# Side chains at a minibinder interface

The target is a polymerase nucleotidyl transferase domain-containing protein from Campylobacterales.

Target sequence, possibly a single domain: MTKEIIINQLSKLKPKYEKEGLKIYGLFGSYAHDQATPESDIDILVEATPEFAARYGFSAIARLKDIEKEISNILGVKVDLADRSGMGQTAKKFIIDRTIYV

Starting minibinder, 94 residues: SRERLRRLFARLLRRATGLDLSDRIVDTAFLWMYLGMLWGGYPESQHEGFVRAKVEYARRELQDMSRAEAQEFVDAFVRHYPLETGLEYLRAAQ

Every structure here, and the effect of every sequence change, comes from computational prediction rather than measurement.

## Binder helices 2 and 3

How does binding shift, if at all, when the starting binder takes Y57Q? Predicted binding shifts upward. Tyr57, on binder helix 3, rests against target Tyr56, whereas glutamine hydrogen-bonds to the backbone of target Arg55. A flexible amide seems to suit this accessible backbone better than a ring, even though binder Glu61 loses its packing against target Phe58 and its bond to the Ser59 backbone. This variant becomes the reference, the best design so far.

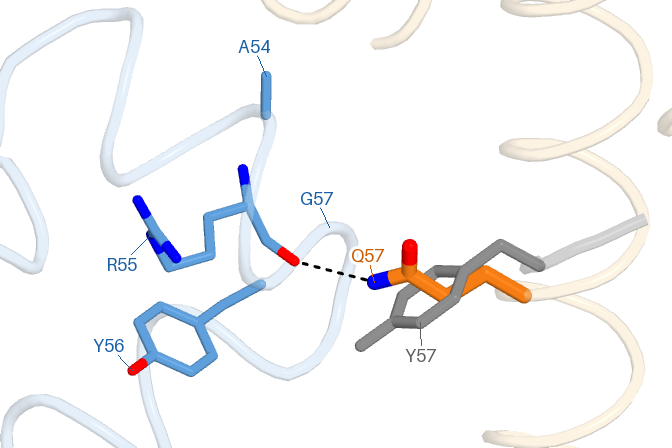
Y57Q beside target Ala54, Arg55, Tyr56 and Gly57, with the old side chain in gray, the new one in orange and target residues in blue. The close-ups each come from a single predicted structure, whose polar contacts are dashed; the text follows the consensus of the predictions, so the two can differ.

Does W32R/Q94R reduce the binder's hold on the target? Yes, the predicted hold is greatly reduced, and the reference stays. Trp32, on binder helix 2, covers target Pro50 and Ala53; arginine instead bonds to the backbone of target Ser85. New polar contacts elsewhere do not compensate. Binder position 94 has no lasting contact in either form, so losing the broad indole surface is the likelier cause, though the changes are not tested apart.

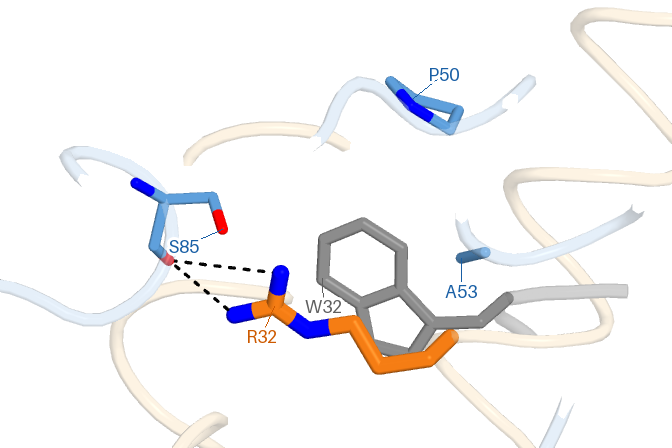
W32R with target Pro50, Ala53 and Ser85.

How would you characterise the outcome of A58I? Predicted binding is severely impaired, so alanine stays. Both side chains touch target Phe58 from binder helix 3, but with isoleucine, binder Leu13 loses contact with that ring. The branched side chain probably crowds a space that a methyl group already fills.

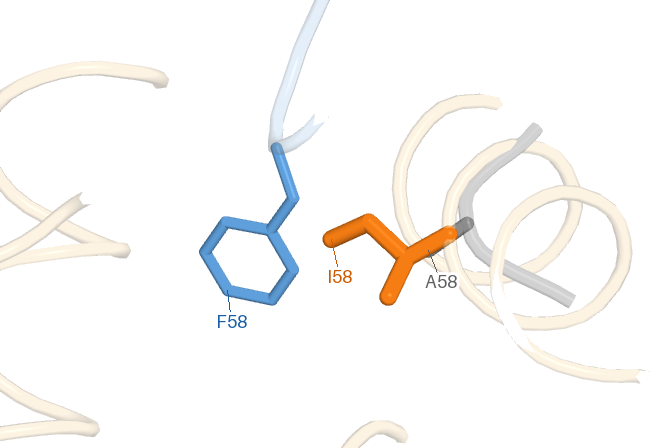
A58I with target Phe58.

If M33F/W39A were the only difference from the reference, would binding remain the same? No, it is predicted to increase greatly, and both helix 2 changes are carried forward. Binder Met33 only grazes target Ala54, while phenylalanine lies against Ala53, Gly57 and Phe58. Small target residues plausibly leave room for a flat ring there. Binder position 39 trades tryptophan's contact with target Pro50 for alanine's with Glu51. The new ring is an attractive explanation, but removing the bulky tryptophan may also help.

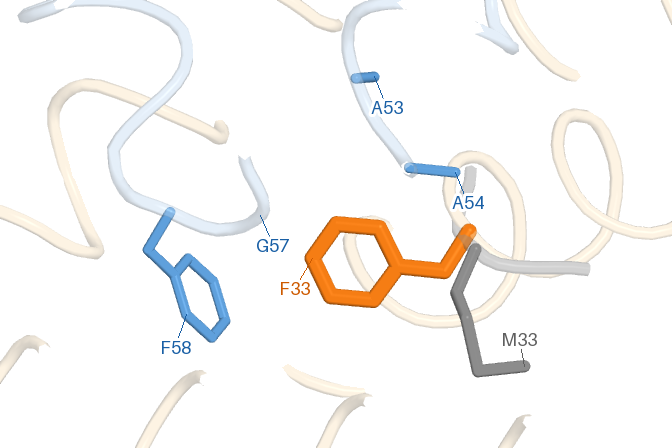
M33F with target Ala53, Ala54, Gly57 and Phe58.

## The aromatic cluster and its rim

Which way, if any, does binding shift with F73I/Y81F? It shifts upward in the prediction, and both changes join the reference. On binder helix 4, Ile73 keeps the contact with target Phe58 and gives up Ser59. In the following loop, Phe81 lacks tyrosine's hydrogen bond to the target Ala48 backbone, but still meets Ala48, Ala53, Ile61 and Ser85 and adds Ala60. Binder Trp32, Phe33 and His80 also gain contacts, suggesting a closer overall fit that cannot be assigned to either change alone.

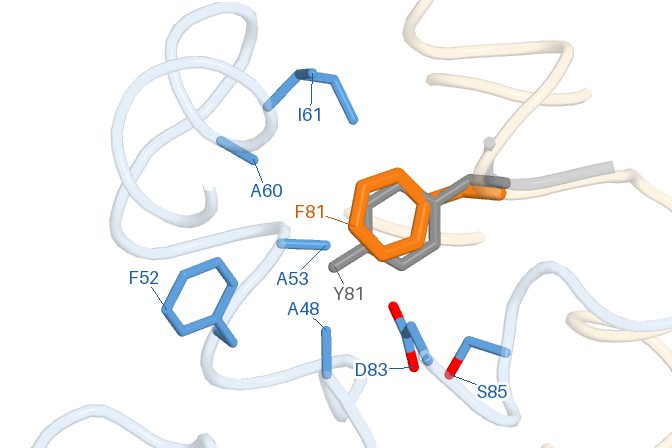
Y81F among target Ala48, Ala53, Ala60, Ile61 and Ser85.

Does E61Q loosen the hold? No, the modelled hold is essentially unaffected, and the reference keeps Glu61 on helix 3. Glutamine preserves the hydrogen bonds to target Ser59 and the Phe58 backbone, so the negative charge appears unnecessary. It adds a bond to the target Tyr56 backbone, but binder Gln57 loses the one it makes there in the reference.

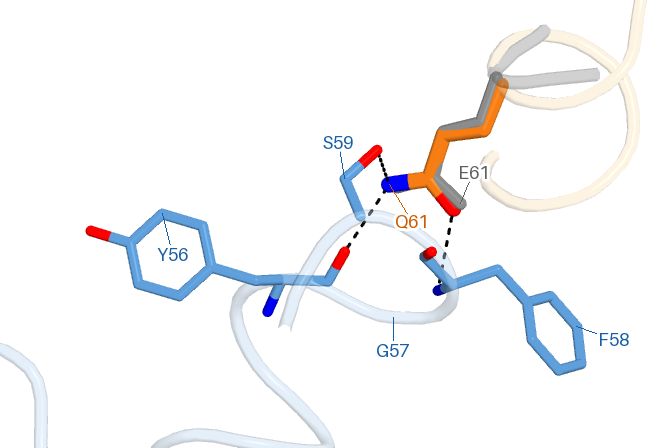
E61Q with target Tyr56, Gly57, Phe58 and Ser59.

What is the binding outcome of F77Y/P82Y? Predicted binding is impaired, and neither change is kept. Phe77, on binder helix 4, touches target Ala53, Gly57, Phe58 and Ala60; tyrosine loses the alanines. In the binder loop, Pro82 only skims target Ser85, while Tyr82 reaches Gly86 and Met87. A hydroxyl at 77 may be unwelcome in such nonpolar surroundings, although replacing the proline could also disturb the loop.

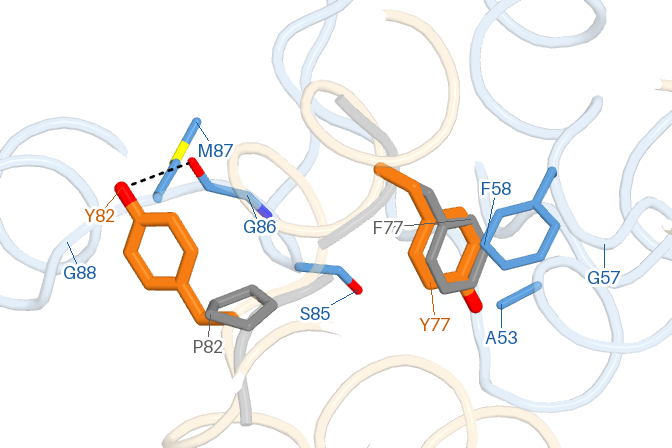
F77Y/P82Y with target Ala53, Gly57, Phe58 and Ser85 through Gly88.

With G36W/P82N as the only difference, would binding stay the same? Yes, it is expected to stay about the same, so the reference stands. Tryptophan on binder helix 2 covers target Pro50, Glu51 and Ala54, which Gly36 hardly reaches, while binder Ala39 loses its contact with Glu51. Binder Asn82, like proline, just brushes target Ser85. Covering more surface does not necessarily improve a design.

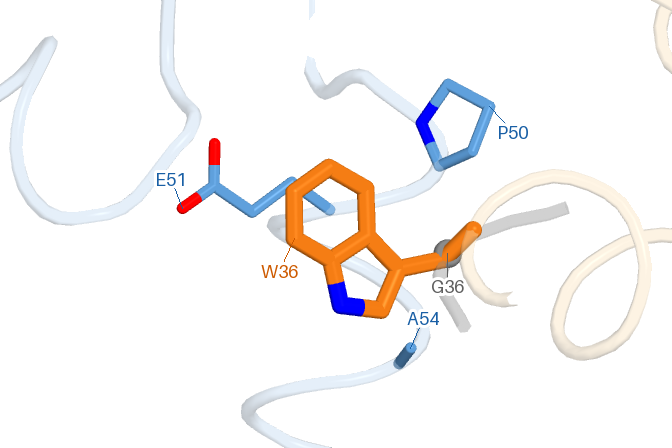
G36W with target Pro50, Glu51 and Ala54.

Can you tell how binding shifts, if at all, with E61Q/H80Q? Predicted binding does not appreciably shift, and neither change is adopted. On binder helix 4, Gln80 does what histidine does, lying against target Ile61, Leu64 and Asp83 and hydrogen-bonding to Asp83. Binder Gln61 again keeps the bonds to target Phe58 and Ser59. Position 80 seems able to do its job without a ring.

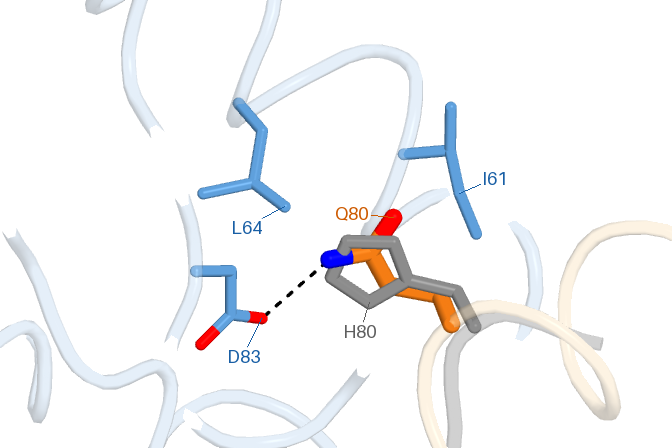
H80Q with target Ile61, Leu64 and Asp83.

Does F81L weaken the binder's grip? No, the predicted grip is about the same, and Phe81 stays. Leucine makes only glancing contact with target Ala48, Ala53, Asp83 and Ser85, giving up the ring's close packing. Meanwhile, the backbone of binder His80 gains a hydrogen bond to that of target Gly86. This may compensate, but the contacts do not fully explain the tolerance.

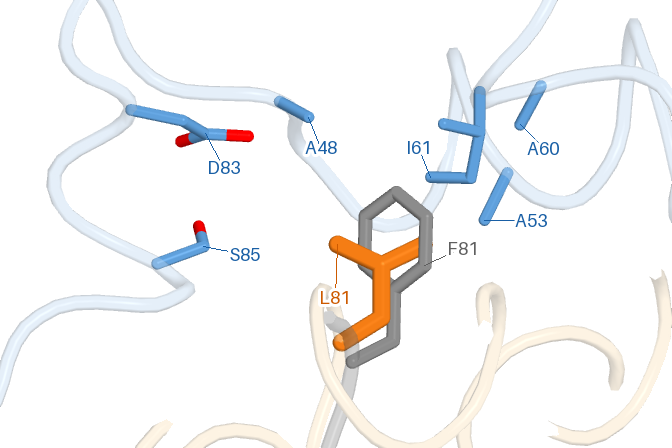
F81L among target Ala48, Ala53, Ala60, Ile61, Asp83 and Ser85.

## Around target Ala53 to Ser59

How would you describe the outcome of F33Q? Computed binding is impaired, so Phe33 stays. Its ring spans target Ala53, Ala54, Gly57 and Phe58, whereas glutamine retains only Ala54. Because this change comes alone, it shows that binder position 33 matters, probably because a polar amide cannot replace a broad nonpolar face on this patch.

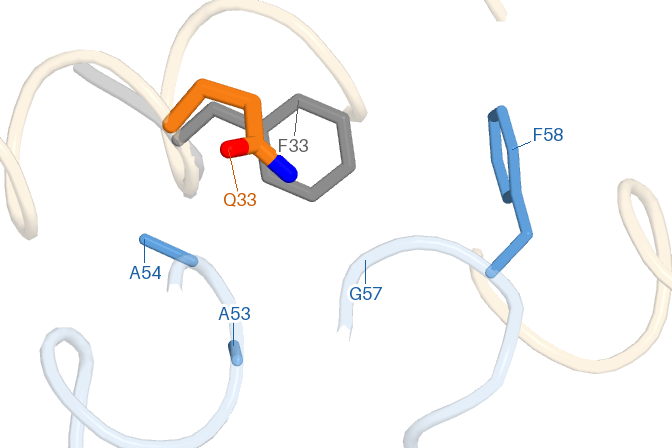
F33Q with target Ala53, Ala54, Gly57 and Phe58.

If only E61M separated a variant from the reference, would binding remain the same? Yes, it is predicted to remain much the same, and Glu61 is retained. Methionine replaces the hydrogen bonds to target Phe58 and Ser59 with packing against those residues. Either the bonds contribute little, or packing makes up for them.

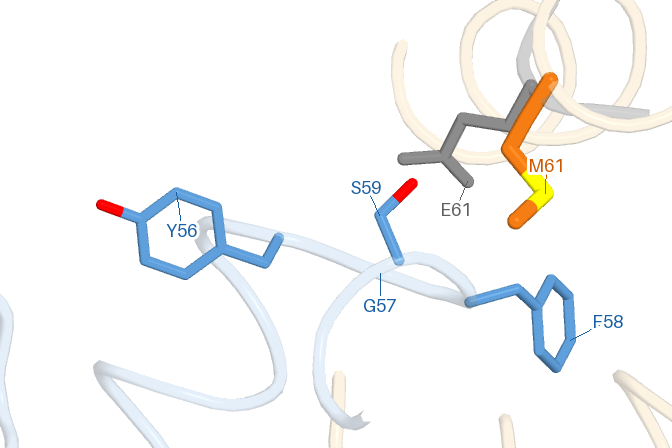
E61M with target Tyr56, Gly57, Phe58 and Ser59.

Does binding shift with K54N/F81M, and if so, which way? Predicted binding shifts downward, and the reference is unchanged. Lys54, on binder helix 3, bonds to the backbone of target Ala54, which the shorter asparagine scarcely reaches. Binder Met81 keeps only target Ala53 among the ring's partners, and neighbouring His80 loses packing too. The tolerance of leucine at 81 casts suspicion on the lost lysine bond, but methionine may behave differently.

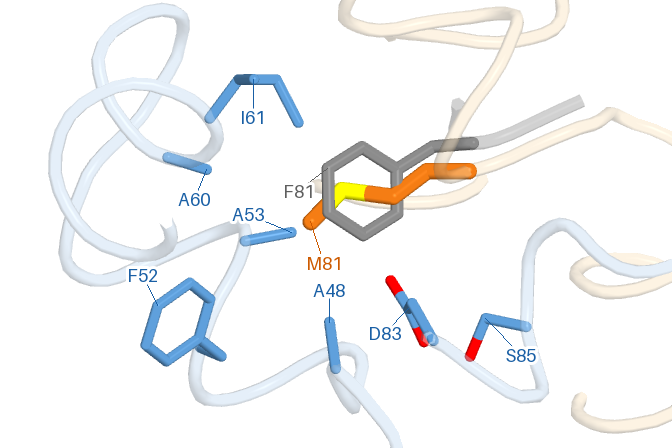
F81M among target Ala48, Ala53, Ala60, Ile61 and Ser85.

Is the hold on the target reduced by F33L/F81Y? Yes, the modelled hold is reduced, and both phenylalanines stay. Binder Leu33 merely grazes target Ala54, leaving the ring's patch uncovered. Binder Tyr81 restores the bond to the target Ala48 backbone but loses Ala60, Ile61 and Ser85. Either change could contribute, though the lost packing at 33 echoes the glutamine variant and suggests that shape matters as well as hydrophobicity.

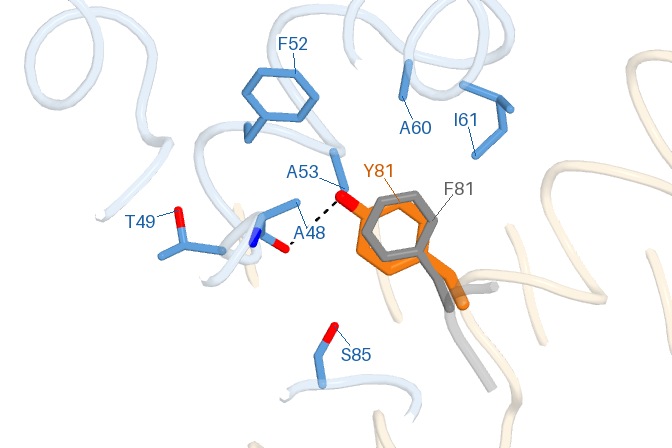
F81Y among target Ala48, Ala53, Ala60, Ile61 and Ser85.

What outcome would you assign to V74A? Predicted binding is essentially unchanged, and Val74 remains on binder helix 4. Alanine nearly loses touch with target Phe58. Binder Leu13 also leaves that ring while binder Leu62 comes into contact, so the pocket may be adjusting around the smaller side chain.

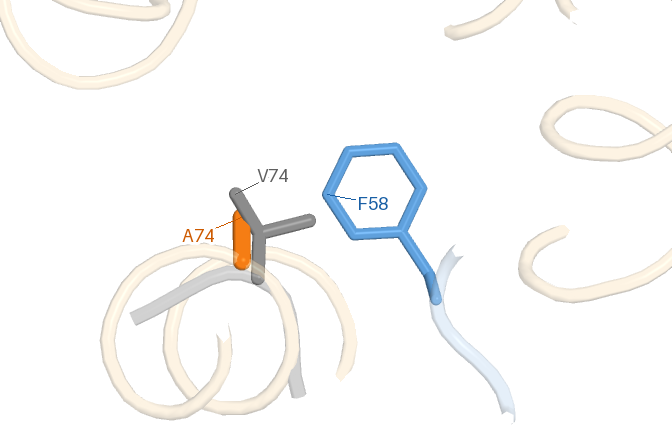
V74A with target Phe58.

Would binding remain the same with E61Q/A93I as the only difference? Yes, it is expected to remain about the same, and neither change is kept. Binder Gln61 again holds target Ser59 and the backbone of Tyr56 and Phe58, while binder Gln57 loses its bond to Tyr56. Position 93, on binder helix 5, makes no persistent contact as either alanine or isoleucine.

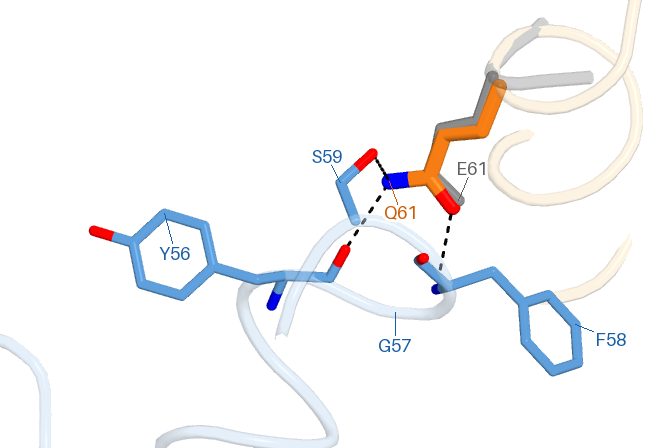
E61Q beside target Tyr56, Gly57, Phe58 and Ser59.

## The whole interface

The best design carries M33F/W39A/Y57Q/F73I/Y81F. Its predicted binding is far better than that of the starting binder, and its interface is modelled with confidence.

Final sequence: SRERLRRLFARLLRRATGLDLSDRIVDTAFLWFYLGMLAGGYPESQHEGFVRAKVEQARRELQDMSRAEAQEIVDAFVRHFPLETGLEYLRAAQ

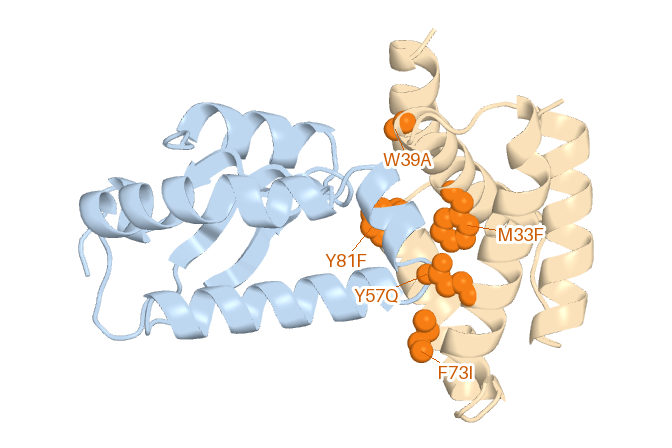
The final complex, with the target in pale blue, the binder in pale orange and side chains that differ from the start as orange spheres.

What, then, does this target want? The predictions favor nonpolar rings over target Pro50, Ala53, Gly57 and Phe58. The evidence is clearest for binder Phe33, while support for Trp32 and Phe77 comes from paired changes. Target Phe58 needs room, which a small alanine at binder position 58 appears to provide, with Ile73 and valine or alanine at 74 alongside. Binder position 81 accepts phenylalanine or leucine.

Around this core, the predictions favor polar side chains that reach the target backbone: binder Gln57 and, less certainly, Lys54. Binder position 61 accepts glutamate, glutamine or methionine, and histidine or glutamine at 80 can bond to target Asp83. Binder Thr85 and Tyr89 also make hydrogen bonds, but no variant tests them.

The predictions argue against isoleucine's bulk at binder position 58 and against giving up the ring at 33. More tentatively, they disfavor arginine at 32 and a hydroxyl at 77, both of which bring polar groups to a largely nonpolar part of the target.